# An antibody Fv against a mycobacterial STAS domain

The target is a STAS domain-containing protein from Mycobacteriales: MTVLDAPSLAGSRDTAQQLLRALPHDLSDAEVILDCGGLLAATVSFADELVHEILVVRHARALRVVRVSDDEFGEYLAQRATEHEVSDRLSVA

Starting Fv, with each chain numbered sequentially: VH: QVQLQHSGGGLEQPGGSLRISCAASGFTVRKYEMSWVRQAPGKGLQWVSTIAAYVGTTHYADSVRGRFTVSRDTSKNMVYLQMNSLRVEDTALYYCVKDEDRDTFWGQGTLVTVSS VL: DIQMTQSPATLSVSPGETVTLSCRASQSIRNNLAWYRHKAGQAPMILVSGGSTRASGAPARFSGSGYGTEFTLTITSLQSEDFAVYYCLQDLIIPITFGQGTKVEVK

Predicted complex (target, then binder):
């Protein structure tokens, strides 16, 4: 289980990739938690990169995203998880 | 204003089934994590189950996994807990809880009693 | 699973006193700790979230502190409504877990 802190301004895929450097390239034995307590704004590109890289490319067992206060980011996460067919491994709180 | 109104409690025998409900108003259920928390007589608070925001991934305490199912009807703004294979230890006051970043809102609770 | 251990189990105090309640997590929960007050016959009321952030409806006499595994709730100048059971809760890791509660009762 690994916990990441979302940046305050999550504007791009590059921002997501920078955050993901803290993680192993193979997450098949792991669950990832993203703590959004400090997040002020995020884009769909940031959400897409997180969902795709963590759940699809690195095969994490689950992505739990906590303290989401931005309705748009919650919708982006859900939309991108549905598009990548990994909704059953995404939990938003 | 946020309101959570419970229904569906009552008395059942061990092995029986019961569905309890939570009608939400003042917010959209889909946008929030919704939980069931219970308190058995003379005991503390115990988390039972959660349905996550948006895609609605479900989670359960070990003591209820396989017997209880949390669900929601987003068009009616309702949350449900289907309780099957009831046991005496499931006797408790069941609360529906809306979670958000800094605050939670709790319903009044509904009593479920399981006894022979 | 993360076990939450509260101390003391019971505290007998007079109105106007200042008390400190403790909560210990079996492994780090960072700042993902909430405190609740539960008065008989009422739904639980959140007092503190994020370890130290006072909830919007909570009186200013409540303050939380801690990070990692050790957390405290301080209640200054106890009021009559503060004689209740207090719970800590972690929601970082599923399953979500409560402490067993601290009963604050009138001496």
């Amino acid at each position: 289980m690994t916990v990441l802190d979302a940046p305050s301004l999550a504007g791009s895929r590059d921002t997501a990739q920078q955050l993901l450097r803290a993680l192993p390239h193979d997450l098949s034995d792991a669950e990832v938690i993203l703590d959004c307590g400090g997040l002020l704004a995020a884009t769909v590109s940031f959400a897409d990169e997180l969902v795709h890289e963590i759940l699809v490319v690195r095969h994490a067992r689950a992505l739990r995203v906590v303290r989401v206060s931005d309705d748009e980011f919650g919708e982006y996460l859900a939309q991108r998880a549905t598009e990548h067919e990994v909704s059953d491994r995404l939990s938003v709180a | 204003q946020v309101q959570l109104q419970h229904s569906g409690g009552g008395l059942e025998q061990p092995g029986g089934s019961l569905r309890i409900s939570c009608a939400a108003s003042g917010f959209t259920v889909r946008k929030y994590e919704m939980s069931w928390v219970r308190q058995a007589p003379g005991k503390g608070l115990q988390w039972v189950s959660t349905i996550a925001a948006y895609v609605g991934t479900t989670h359960y305490a070990d003591s209820v996994r396989g017997r209880f199912t949390v669900s929601r009807d987003t068009s009616k703004n309702m949350v449900y807990l289907q309780m099957n294979s009831l046991r005496v230890e499931d006797t408790a006051l069941y609360y529906c809880v809306k979670d958000e970043d800094r605050d939670t809102f709790w319903g009044q609770g509904t009593l479920v009693t399981v006894s022979s | 699973d993360i076990q939450m251990t509260q101390s003391p189990a019971t505290l007998s105090v007079s109105p106007g006193e200042t008390v400190t309640l403790s909560c210990r997590a079996s492994q780090s929960i960072r700042n993902n700790l909430a405190w609740y007050r539960h008065k008989a016959g009422q739904a639980p009321m959140i007092l503190v979230s994020g370890g130290s952030t006072r909830a919007s409806g909570a009186p200013a006499r409540f303050s939380g502190s801690g990070y990692g595994t050790e957390f405290t709730l301080t209640i200054t100048s106890l009021q009559s409504e503060d004689f209740a059971v207090y719970y800590c809760l972690q929601d970082l890791i599923i399953p979500i877990t409560f402490g067993q509660g601290t009963k604050v009762e009138v001496k």

Every structure and effect described here is a prediction, and none rests on a binding measurement.

## CDR-H2 against the target's helix

The first trial, heavy-chain Tyr54Phe, is predicted to be strongly deleterious. In the template (the best design so far, here the starting Fv), Tyr54 lies against Gly74 and Glu75 of a target helix and Val92 of a strand. With Phe, the complex can no longer be modelled with confidence. Only a hydroxyl is removed, and it makes no hydrogen bond to the target in this template, so the contacts do not explain the loss.

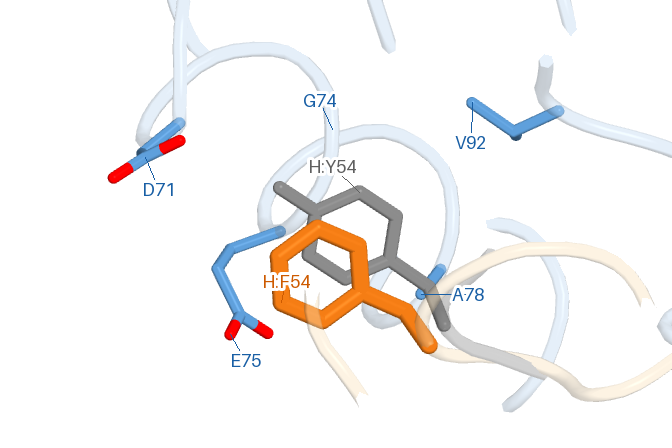
Heavy-chain Tyr54Phe overlaid on the template's pose near target Gly74, Glu75 and Val92, with the old side chain gray, the new one orange and target residues blue. Throughout, dashed lines are the polar contacts of just the one model drawn; the description keeps to bonds found in a majority of the models.

With heavy-chain Tyr54Arg, predicted affinity decreases sharply, and no reliable binding mode emerges. Arg might seem suited to the target's nearby Asp71 and Glu75, but a flexible, charged chain is probably a poor substitute for a ring lying over Gly74 and Val92.

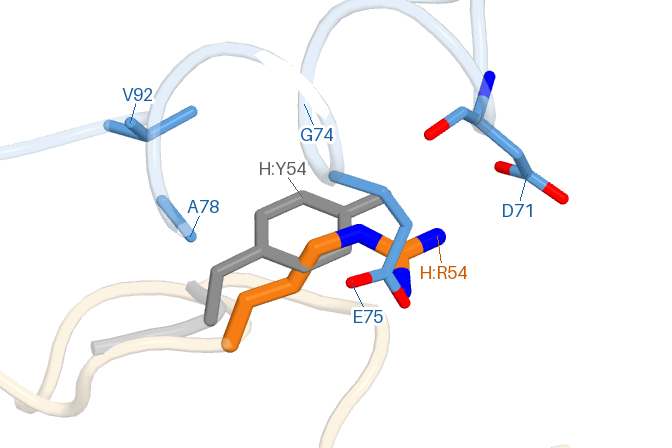
Heavy-chain Tyr54Arg overlaid on the template's pose near target Asp71, Gly74, Glu75 and Val92.

Heavy-chain Tyr54Leu with light-chain Leu92Pro is predicted to be deleterious. Leu54 keeps the tyrosine's neighbours and also reaches target Ala78. Pro92, in CDR-L3, retains target Ile33 and adds Val66 and a backbone hydrogen bond to Arg64. Light-chain Asp91 trades its own backbone bond to Arg64 for a salt bridge, while light-chain Asn31 loses its hydrogen bond to target Arg67. Added contacts need not mean a better interface, and either mutation could be responsible. The template stays unchanged.

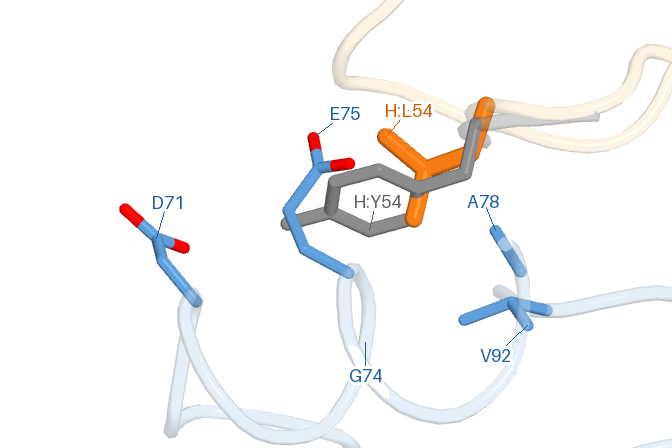
Heavy-chain Tyr54Leu beside target Gly74, Glu75, Ala78 and Val92.

## Around the target's strands

Light-chain Asn31Asp makes the modelled interface deteriorate severely. Asn31, in CDR-L1, hydrogen-bonds to target Arg67, and Asp could in principle form a salt bridge there. Yet the variant has no dependable pose. The target's Asp35 is also nearby, so the net effect of a negative charge may depend on exactly how the loop sits.

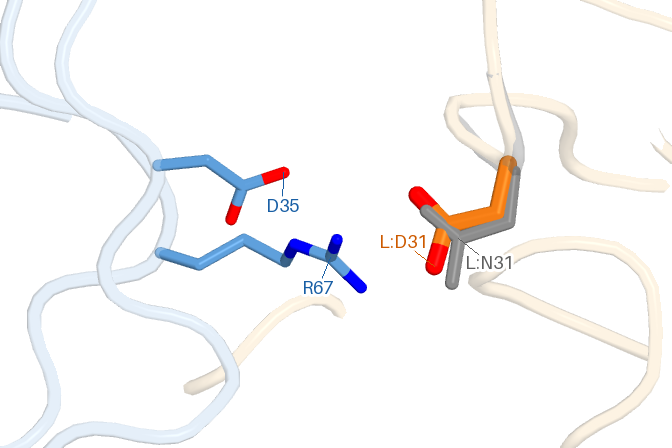
Light-chain Asn31Asp overlaid on the template's pose near target Asp35 and Arg67.

A large decrease in predicted affinity follows heavy-chain Ala53Ile. Ala53 touches target Val92 and forms a backbone-to-backbone hydrogen bond with it, whereas the Ile variant cannot be placed with confidence. Backbone pairing requires a close approach, which a bulky, branched side chain probably obstructs.

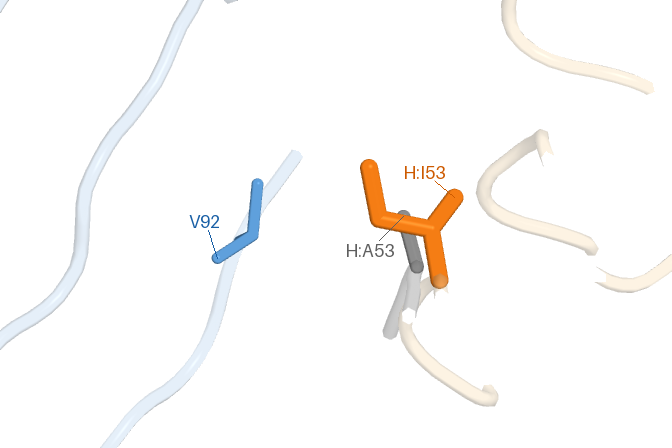
Heavy-chain Ala53Ile overlaid on the template's pose beside target Val92.

Heavy-chain Lys31Tyr/Tyr54Asp is predicted to be highly deleterious, and the binding mode becomes uncertain. Tyr cannot reproduce the salt bridge from Lys31, in CDR-H1, to target Asp71. Asp54 replaces the ring with a negative charge near target Asp71 and Glu75. Both changes look unfavorable for an acidic helix, but their effects cannot be separated.

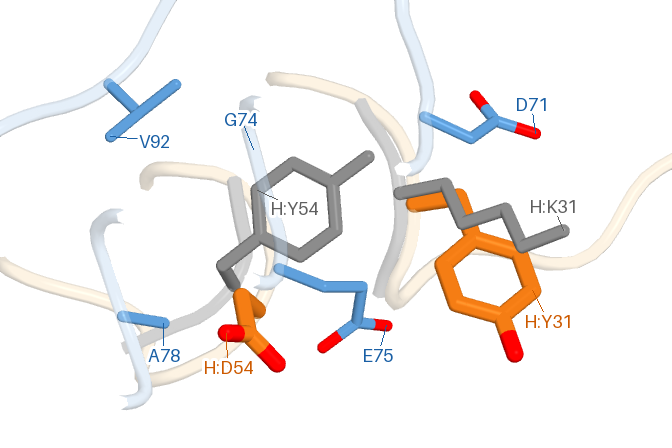
Heavy-chain Lys31Tyr/Tyr54Asp overlaid on the template's pose near target Asp71, Gly74, Glu75 and Val92.

The modelled interface deteriorates greatly with heavy-chain Tyr54Trp, which yields no trustworthy pose. Trp is aromatic and can donate a hydrogen bond, but its larger ring may not fit the space Tyr occupies against target Gly74, Glu75 and Val92. Taken with the Phe result, this suggests that aromatic character alone is insufficient.

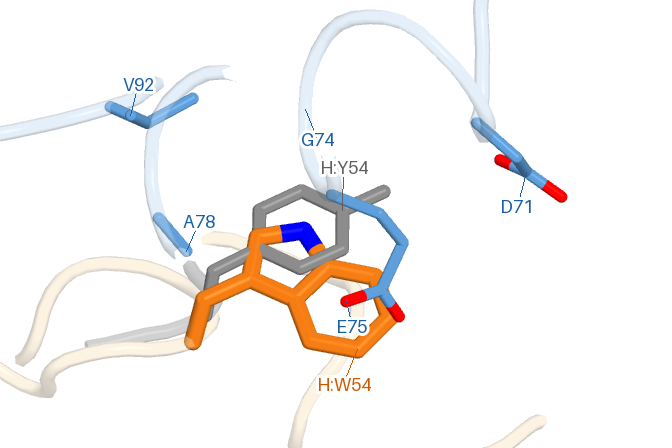
Heavy-chain Tyr54Trp overlaid on the template's pose near target Gly74, Glu75 and Val92.

Heavy-chain Ala52Ser with light-chain Ile96Phe is predicted to be strongly beneficial. Ser52 stays against target Ser91, as Ala did. Ile96, in CDR-L3, has no consistent contact, whereas Phe96 reaches target Arg64, and aromatic rings are good partners for arginine side chains.

The rest of the interface shifts too. Heavy-chain Tyr54 gains a hydrogen bond to target Asp71, and in CDR-H3, Asp101 and Arg102 form salt bridges with target Arg67 and Asp35, respectively. Heavy-chain Val55 leaves target Ser87, and the hydrogen bonds from heavy-chain His59 to Ser91 and light-chain Asn31 to Arg67 disappear. Neither mutation is tested alone, so the credit belongs to the pair, and both enter the template.

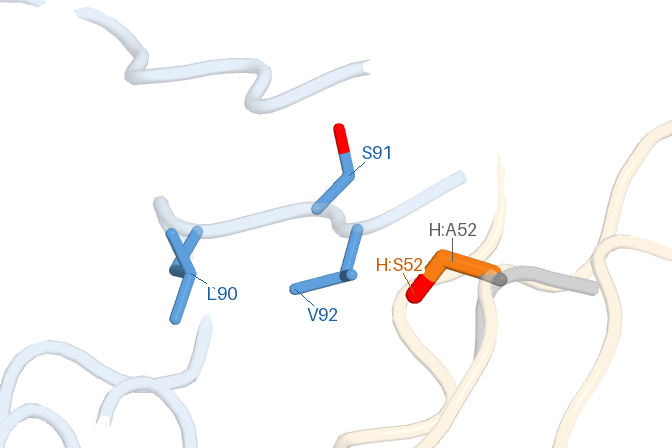
Heavy-chain Ala52Ser beside target Leu90, Ser91 and Val92.

## Salt bridges and hydrophobic contacts across the interface

On this new template, heavy-chain Arg30Ser causes a steep decrease in predicted affinity. Arg30, in CDR-H1, forms a salt bridge with target Glu75. Ser has neither the reach nor the charge to do so, and the pose becomes unreliable, suggesting that this bridge helps anchor the heavy chain to the helix.

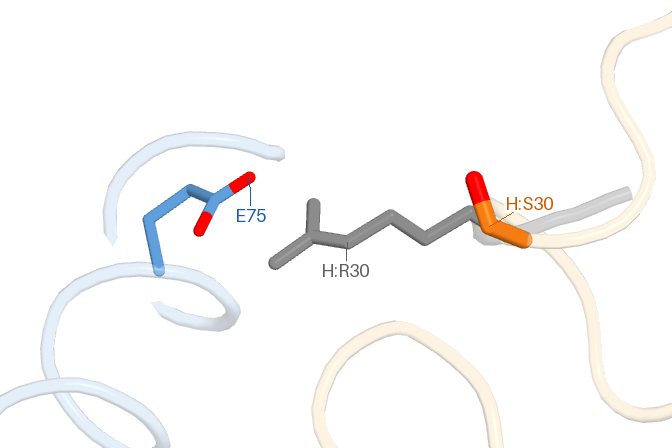
Heavy-chain Arg30Ser overlaid on the template's pose near target Glu75.

Heavy-chain Arg30Leu/Arg102Lys is predicted to be severely deleterious, with no well-defined complex. Leu30 cannot form the bridge to target Glu75. Arg102 pairs with target Asp35 while lying against the like-charged Arg67, and Lys keeps that charge but lacks the flat guanidinium group. Given the Ser result, losing Arg30 could be enough, so little can be concluded about Lys102.

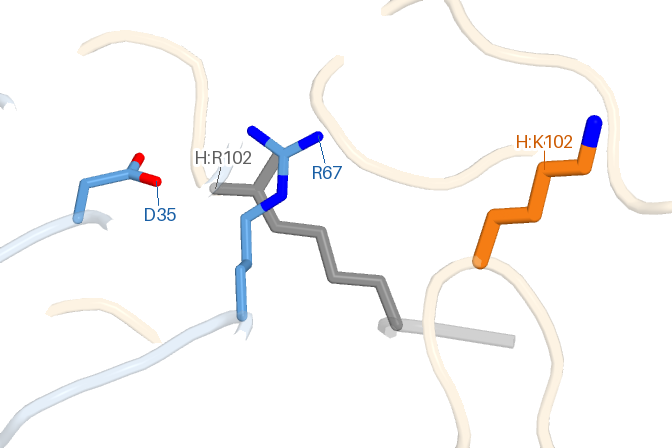
Heavy-chain Arg30Leu/Arg102Lys overlaid on the template's pose, showing position 102 near target Asp35 and Arg67.

Under light-chain Ile94Met, the modelled interface deteriorates markedly. Ile94, in CDR-L3, rests against target Arg64, and the Met variant finds no convincing placement. Both residues are hydrophobic, so the compact, branched shape of Ile may be what matters.

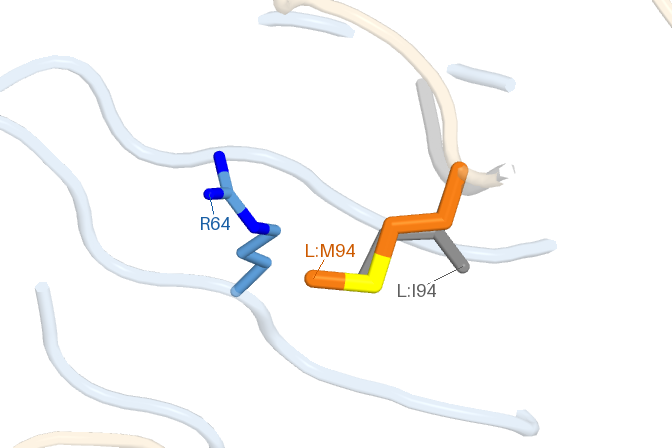
Light-chain Ile94Met beside target Arg64.

Predicted affinity decreases greatly with heavy-chain His59Ser and light-chain Leu92Ser together, and confidence in the pose is lost. His59 only grazes target Ser91 in this template, while Leu92 makes a hydrophobic contact with target Ile33. Replacing that Leu with a small polar residue seems the likelier cause, although the trial does not isolate it.

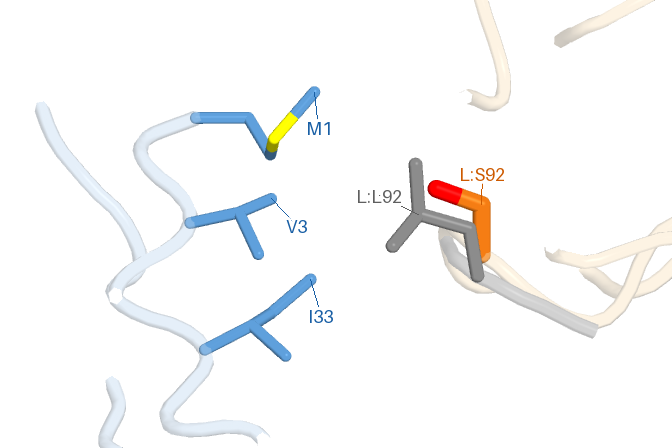
Light-chain Leu92Ser overlaid on the template's pose near target Met1, Val3 and Ile33.

Heavy-chain Tyr54His is predicted to be strongly deleterious. Tyr54 now hydrogen-bonds to target Asp71 as well as covering Gly74, Glu75 and Val92, and with His no credible pose remains. The shorter, more polar ring probably cannot do both jobs. Across the variants, this site appears to prefer tyrosine's particular mix of size and polarity.

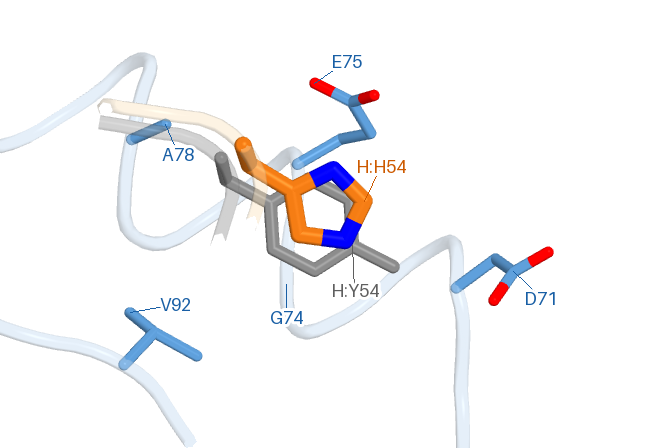
Heavy-chain Tyr54His overlaid on the template's pose near target Asp71, Gly74, Glu75 and Val92.

Combining heavy-chain Arg30Leu with light-chain Arg30Tyr makes the modelled interface deteriorate drastically, leaving the binding mode unresolved. The heavy-chain arginine pairs with target Glu75, while the light-chain one pairs with Asp5 and touches Val3. Neither replacement can form a salt bridge. Because the heavy-chain position is already known to be sensitive in these models, the cost of Tyr is unclear.

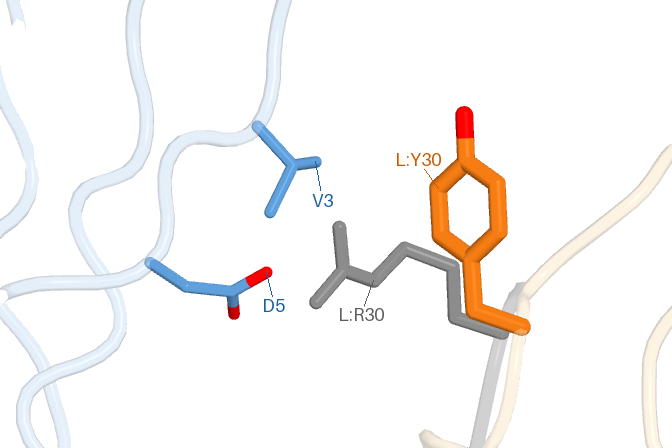
Heavy-chain Arg30Leu with light-chain Arg30Tyr overlaid on the template's pose, showing the light-chain site near target Val3 and Asp5.

## CDR-L1 and CDR-H3 near target Asp35 and Arg67

Light-chain Asn31Asp, tried again on the template containing heavy-chain Ser52 and light-chain Phe96, is predicted to be beneficial. Neither Asn nor Asp holds a steady target contact here. The only gain is that heavy-chain Val55 returns to target Ser87, so the contacts do not really explain the improvement. One possibility is that Asn31 has already lost its bond to Arg67, leaving less to disrupt. The same mutation can thus have opposite effects on different templates, and Asp31 is carried forward.

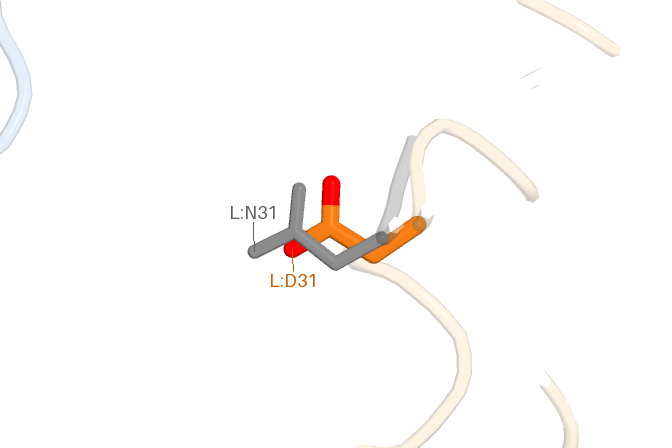
Light-chain Asn31Asp, with no target residue close enough to be drawn.

Heavy-chain Asp101Glu with light-chain Arg30His brings a large decrease in predicted affinity. The longer Glu101 loses the salt bridge to target Arg67 and only brushes Ser69. His30 keeps target Val3 but loses the bridge to Asp5. Heavy-chain Arg102 also parts from target Asp35, and heavy-chain Ser52 from Val92. A new bridge from light-chain Asp31 to Arg67, and the end of the like-charge approach between Arg102 and Arg67, apparently do not compensate. The blame cannot be divided between the mutations, and neither is kept.

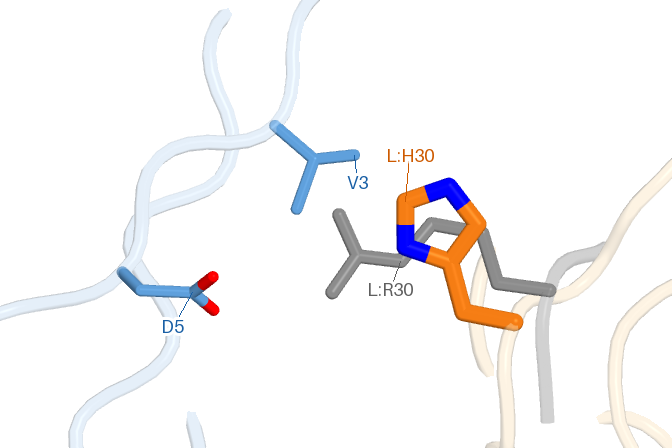
Light-chain Arg30His beside target Val3 and Asp5.

With light-chain Asn32Phe, the modelled interface improves. Asn32 has no lasting target contact, whereas Phe32 lies against target Asp35, Val66 and Arg67, probably filling unused space. Its neighbours engage as well: light-chain Arg30 adds a salt bridge to Asp35, and Asp31 gains a salt bridge and a backbone hydrogen bond to Arg67. These gains appear to outweigh the heavy chain's loss of the Glu33 bridge to target Arg64, the Ser52 contact with Val92 and the Tyr54 bond to Asp71. Phe32 joins the template.

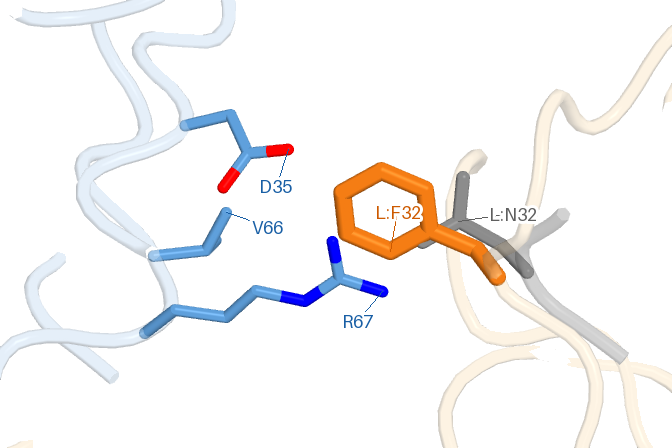
Light-chain Asn32Phe beside target Asp35, Val66 and Arg67.

## The whole interface

The best design carries heavy-chain Ala52Ser and light-chain Asn31Asp/Asn32Phe/Ile96Phe. Its interface is modelled with confidence, and its predicted affinity is far higher than that of the starting Fv.

Final sequence: VH: QVQLQHSGGGLEQPGGSLRISCAASGFTVRKYEMSWVRQAPGKGLQWVSTISAYVGTTHYADSVRGRFTVSRDTSKNMVYLQMNSLRVEDTALYYCVKDEDRDTFWGQGTLVTVSS VL: DIQMTQSPATLSVSPGETVTLSCRASQSIRDFLAWYRHKAGQAPMILVSGGSTRASGAPARFSGSGYGTEFTLTITSLQSEDFAVYYCLQDLIIPFTFGQGTKVEVK

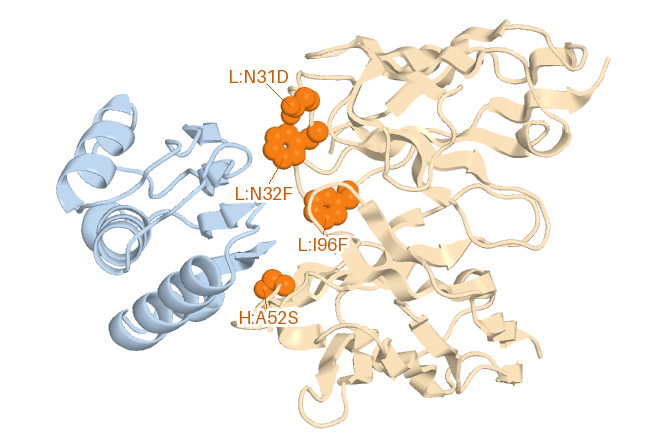
The final complex, with the target pale blue, the Fv pale orange and side chains that differ from the start as orange spheres.

On the heavy chain, the predictions favor positive charges facing the target's acidic helix: Arg30 for Glu75 and, with less direct evidence, Lys31 for Asp71. They favor Tyr54 over target Gly74, Glu75 and Val92, and a small residue at position 53, where the backbone pairs with Val92. Ser52, Val55, Thr57 and His59 complete the contact with the target's stretch from Ser87 to Ser91.

On the light chain, they favor aromatic rings beside the target's arginines: Phe32 at Arg67 and Phe96, introduced with heavy-chain Ser52, at Arg64. Hydrophobic Leu92, Ile93 and Ile94 cover target Ile33, Met1 and Arg64, respectively. Arg30 serves target Asp5 and Asp35, while Asp31 pairs with Arg67 but is favored only once the Ser52/Phe96 pair is present.

The predictions argue against adding bulk at heavy-chain position 53, removing the charges that meet the target's acidic residues, and replacing heavy-chain Tyr54 or light-chain Ile94 even with similar side chains. The room for gain lies mainly at light-chain positions that do not yet touch the target.